The target is a CoA-binding protein from Bacteria candidate phyla.

Target sequence: MKIALFGASPRPDSLALKIQNHTISWNQTFLPINPKYEEIDGIKTYPDLTSLPEMPDLVVFMTNPQISLTLLDQVATKKVKKVWFQPGSFDDSVISKAETLGLKINTTHCILVAPQNLVEEFVNKD

Starting binder: DDDDDDDDYDDIELMQLALRQFSRTFGPSERRAEEARRIIEEARSEQEFDNYEEFRDFVFEVFLEERSQ

The two are predicted to dock like this:
Amino acid sequence: MKIALFGASPRPDSLALKIQNHTISWNQTFLPINPKYEEIDGIKTYPDLTSLPEMPDLVVFMTNPQISLTLLDQVATKKVKKVWFQPGSFDDSVISKAETLGLKINTTHCILVAPQNLVEEFVNKD
Amino acid sequence: DDDDDDDDYDDIELMQLALRQFSRTFGPSERRAEEARRIIEEARSEQEFDNYEEFRDFVFEVFLEERSQ
């Protein structure tokens, strides 16, 4: 599966870098998104969702809730349907907007501790 | 010099949101959850964090440690 991350970071001890390494260990395609960086730990990084070279199967949010709210417009434009909010990345307004956009969302699990098959089932569920 | 709508975010509200969401996600015992909150609240009162990302990462590490106990 192809996983995009809003809020990717090169900082060595960051949660974002842990998520990057974790999903790569699943032998999945990882697409980091942060306009501040061109590359993170050897992985080409993109400024926005629309500039990705591939359609992601899952978009993960690691941004603060205010930024997450604005970034949902890119998810709608790209027509990605599956969104995973890390703890700390959403509030009621973010949830309401995501639901209005018709997205399927996770708000109950952290990708670093969730079993890989739980994430795969979320992505593949219709 | 305050032209930063991004910086209008209330650190206290954001911190409390992160605390609640990580607690729900990791589901520690009541005793471990209370210890995690105490550690985080003490760190917050000392203003050790430069930004939300650092605070969020700290909260994650505290709850991850409590989950593994």

All structures and outcomes here are model predictions, not experimental findings.

Q: What does T25→A in the binder's first helix do?

A: It is predicted to be advantageous and becomes the running best. Threonine touches target P87, H109 and C110, while alanine keeps H109. The smaller side chain may let the helix settle more comfortably.

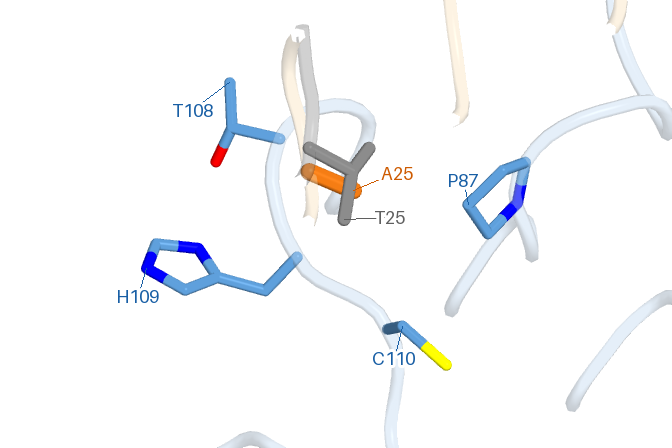
T25→A beside target P87, H109 and C110, with the old side chain gray, the new one orange and target residues blue. In every panel, a dashed line is a polar contact in that particular model; the text goes by what most predictions agree on, which may be fewer bonds.

Q: How does D5→N fare?

A: Predicted binding is about the same, so D5 stays. Neither side chain makes lasting contact with the target from this loop.

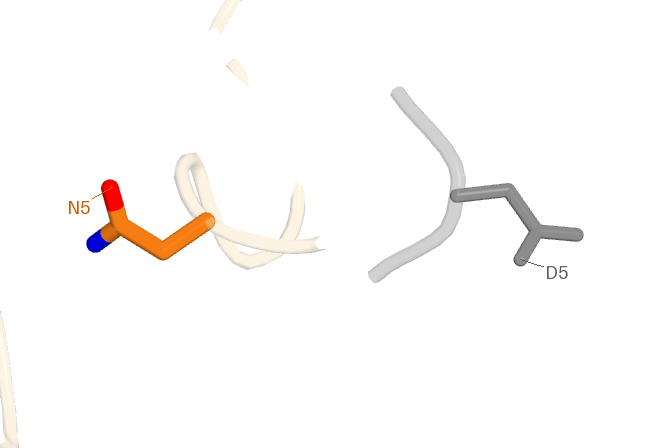
D5→N, with no target residue near enough to draw.

Q: What about D3→Y, L17→R and I40→V together?

A: This variant is predicted to bind better and becomes the running best. Where D3 had no steady partner, tyrosine lies against target F6, G7, N34, P35, T63 and L71. R17 keeps target D91 but loses G88, and position 40 stays off the interface. An aromatic ring covering a largely nonpolar patch is a plausible cause, though no change is isolated.

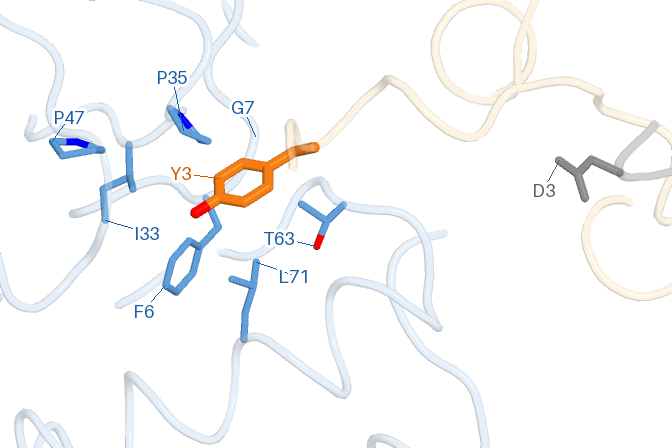
D3→Y near target F6, P35, T63 and L71.

Q: What follows from D4→G?

A: It is predicted to be tolerated, without a gain, and is not kept. The loop trades a salt bridge to target K36 for glancing contact with target N64 and I67, while binder D2 reaches target P35. The bridge appears dispensable.

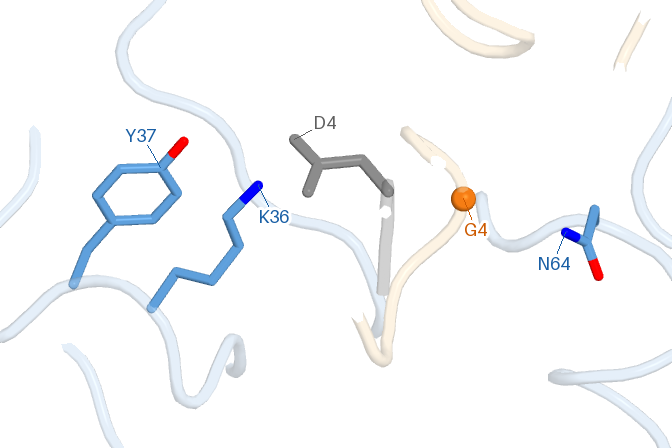
D4→G near target K36, Y37 and N64.

Q: How do F26→G, E53→D and F60→R fare?

A: They bring a large predicted loss and are dropped. F26 had rested on target C110 and V113, F60 on target L15, K18 and L112, and E53 had bonded to target S9 and R11. The variant cannot be placed reliably. Lost hydrophobic bulk and a shorter acid could both contribute.

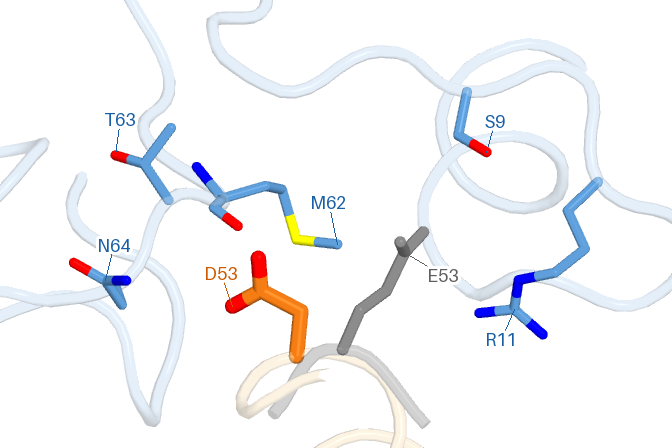
E53→D overlaid on the earlier pose, near target S9 and R11.

Q: What happens with F26→Y, R56→M and D57→E?

A: Predicted binding is much weaker, and the running best stands. Y26 still meets target C110 and V113, and E57 retains the salt bridge to target R11. However, position 57 loses its hydrogen bond to the target's L15 backbone, and position 56 its bond to the M62 backbone. The longer acid may fit poorly, or tyrosine's hydroxyl may not suit a nonpolar patch.

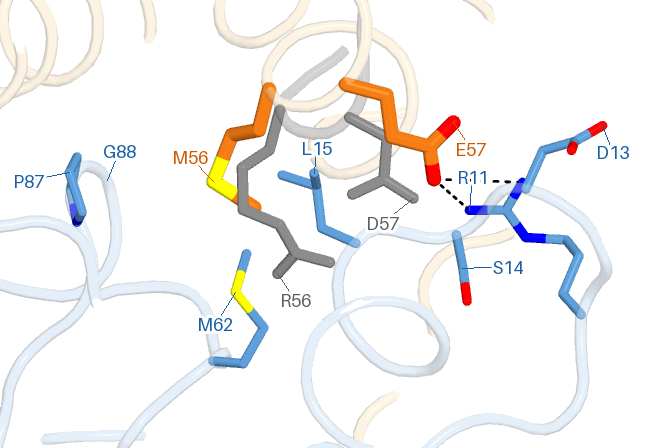
D57→E and R56→M near target R11, L15, M62 and G88.

Q: What do A25→G, Y52→N and R56→K do?

A: They are predicted to be highly damaging and are discarded. No reliable pose emerges. Previously, A25 met target H109 and C110, R56 bonded to target M62, and Y52 lay against target N64 and G88, hydrogen bonding to the latter's backbone. Glycine may loosen the helix, and asparagine may lack tyrosine's reach.

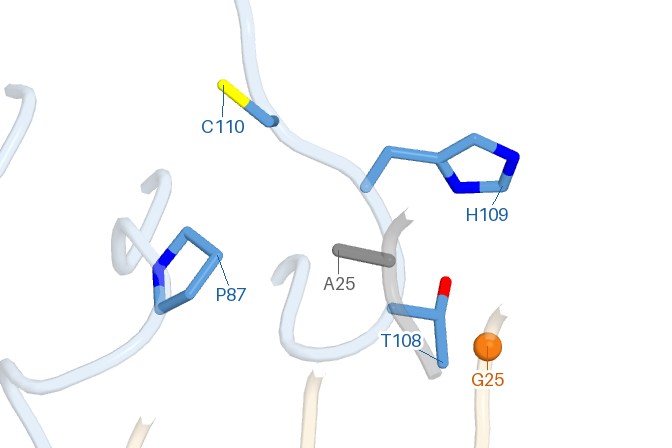
A25→G overlaid on the earlier pose, near target H109 and C110.

Q: And L14→V, E48→R and E61→D?

A: Predicted binding hardly moves, and none is kept. V14 loses contact with target P65, position 48 remains off the interface, and D61 preserves the salt bridge to target K18. Either acid seems to serve there.

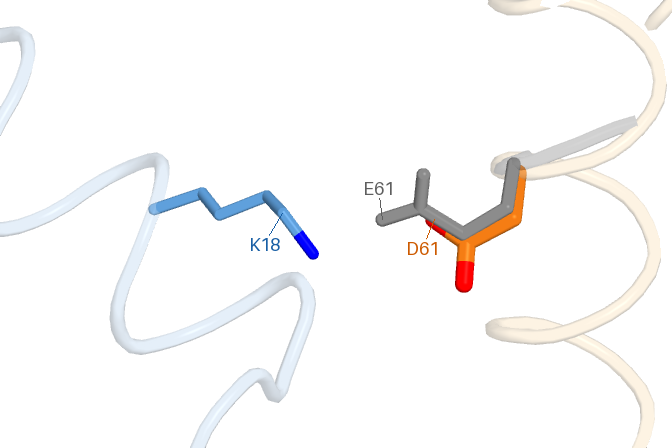
E61→D beside target K18.

Q: What comes of F26→L, E46→R and R56→M?

A: The result is a predicted gain and a new running best. Leucine keeps the nonpolar contact with target C110 and V113, while position 46 has no steady partner. Methionine gives up a backbone hydrogen bond but rests on target M62 and G88, and binder F22 now reaches target L15. Removing a positive charge near target R11 may help. Since R56→M also accompanied F26→Y and D57→E, that earlier loss probably involves those changes.

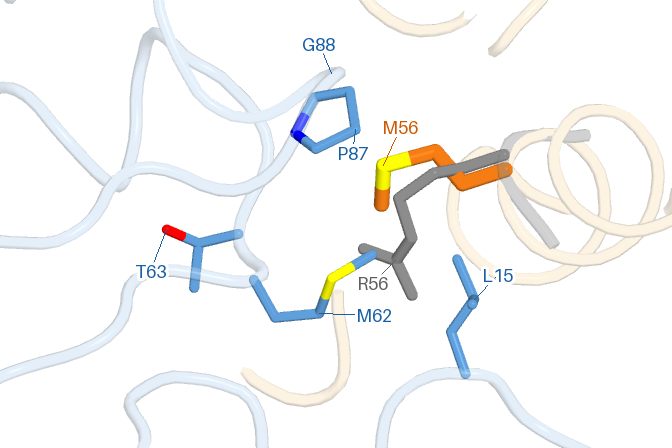
R56→M near target L15, M62 and G88.

Q: What does R17→W do?

A: The variant is predicted to bind far worse, so R17 stays. Arginine lay against target D91, whereas tryptophan yields no dependable pose. A bulky, rigid ring may not fit where both leucine and arginine do.

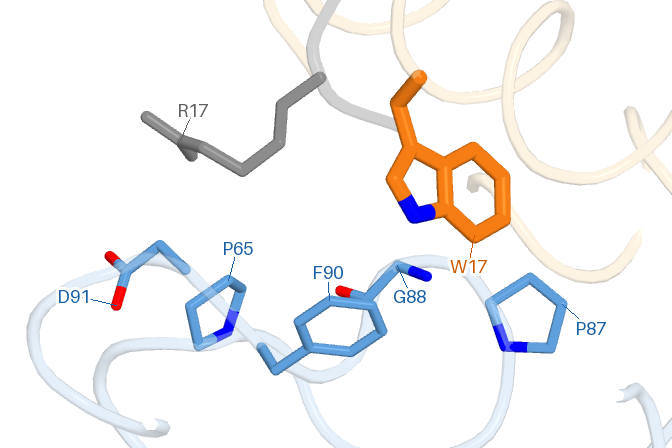
R17→W near target P65, F90 and D91.

Q: How about D1→E, A25→M and E53→D?

A: Predicted binding is far weaker, and the changes are dropped. The new pose is uncertain. D1 had no steady partner, but A25 sat against target P87 and H109, where methionine may be too large. Shortening E53 may also strain its salt bridge to target R11.

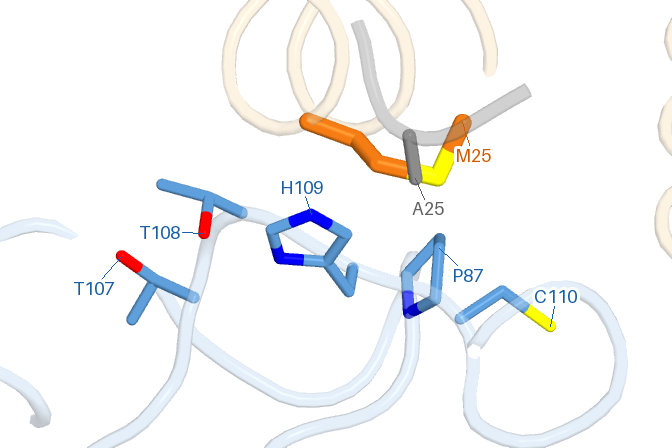
A25→M near target P87, H109 and C110.

Q: What happens with D4→G, D10→T and M56→R?

A: This variant is predicted to bind worse and is set aside. G4 only grazes target N64 and I67, and position 10 stays off the interface. R56 regains its bond to target M62 but loses target G88, and binder F22 leaves target L15. As D4→G was tolerated earlier, losing methionine is the likeliest cause.

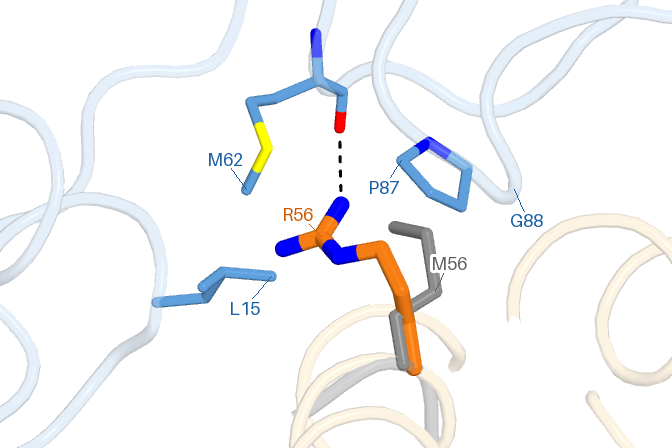
M56→R near target L15, M62 and G88.

Q: How do Y3→R, R17→V and Y52→A fare?

A: A large predicted loss leaves the running best unchanged. The variant has no trustworthy placement. It removes the rings that covered the target's F6 patch and N64 and G88, and shortens the side chain meeting target D91. Any of these could matter.

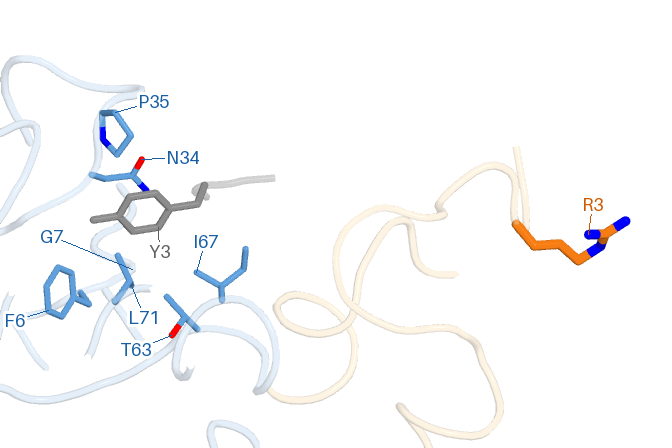
Y3→R overlaid on the earlier pose, near target F6, P35 and L71.

Q: What follows from D2→L, Y3→Q and Y52→Q?

A: They are predicted to be very damaging and are not kept. D2 only brushed target N34 and K36, but both tyrosines were well seated, and none of the replacements holds a steady contact. Binder M56 also loses target M62. Flexible, polar glutamine seems a poor substitute for a broad ring.

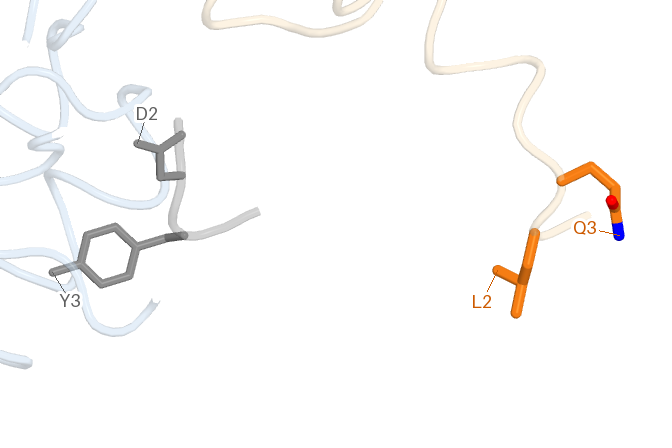
Y3→Q and D2→L, with no target residue near enough to draw.

Q: What about D5→V, L26→P and R67→H?

A: Predicted binding falls steeply, and the variant is discarded. Its pose is unresolved. D5 and R67 only skimmed target K36 and V113, respectively, so suspicion falls on proline, which could distort the helix where L26 met target C110 and V113.

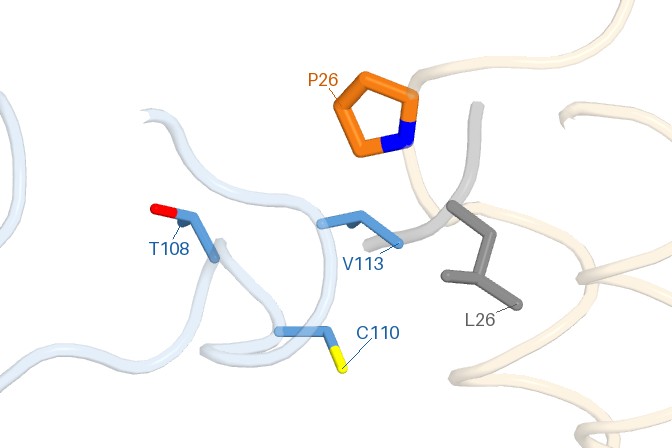
L26→P overlaid on the earlier pose, near target C110 and V113.

Q: What does D2→P do?

A: It is predicted to be neutral, so D2 stays. Faint contact with target N34 and K36 gives way to faint contact with target I67, suggesting that this loop position contributes little.

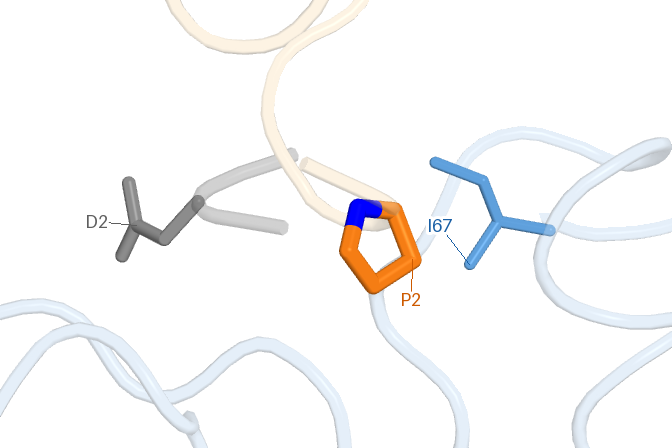
D2→P near target I67.

Q: What comes of Y3→F, A25→P and E53→N?

A: The variant is predicted to bind much worse and is dropped. F3 still covers the target's F6 patch, making the other changes likelier causes. N53 loses the salt bridge to target R11. P25 trades target P87 for C110 and may disturb the helix, as neighbouring R24 loses target T108.

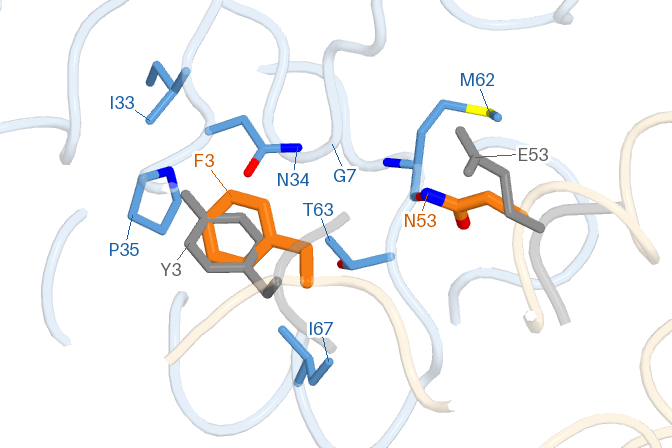
Y3→F and E53→N near target G7, P35, M62 and T63.

The best design overall carries D3→Y, L17→R, T25→A, F26→L, I40→V, E46→R and R56→M. It has a confidently modelled interface and is predicted to bind far better than the start.

Final binder: DDYDDDDDYDDIELMQRALRQFSRALGPSERRAEEARRIVEEARSRQEFDNYEEFMDFVFEVFLEERSQ

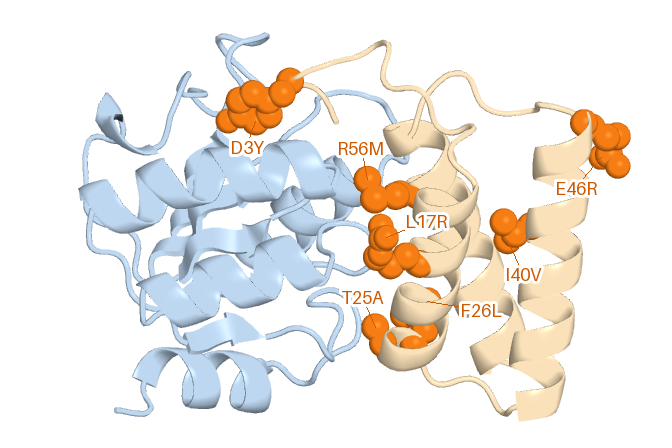
The final complex, with the target pale blue, the binder pale orange and changed side chains as orange spheres.

The predictions favor aromatic rings at binder position 3, against target F6, P35 and L71, and at 52, where tyrosine also bonds to the target's G88 backbone. In the first helix they favor small alanine at 25, nonpolar leucine at 26 and a flexible side chain such as arginine at 17. Binder Q21, bonded to the target backbone at G88 and F90, and binder F22 also sit in the interface but are never varied.

In the third helix, they favor hydrophobic M56 and F60 against target M62, L15 and L112, alongside acids: E53 and D57 for target R11, and either acid at 61 for target K18. They argue directly against tryptophan at 17. On the less certain evidence of combined changes, they also discourage proline or glycine at 25 and 26, bulk at 25, removing the rings at 3, 52 or 60, and altering the acids that face target R11.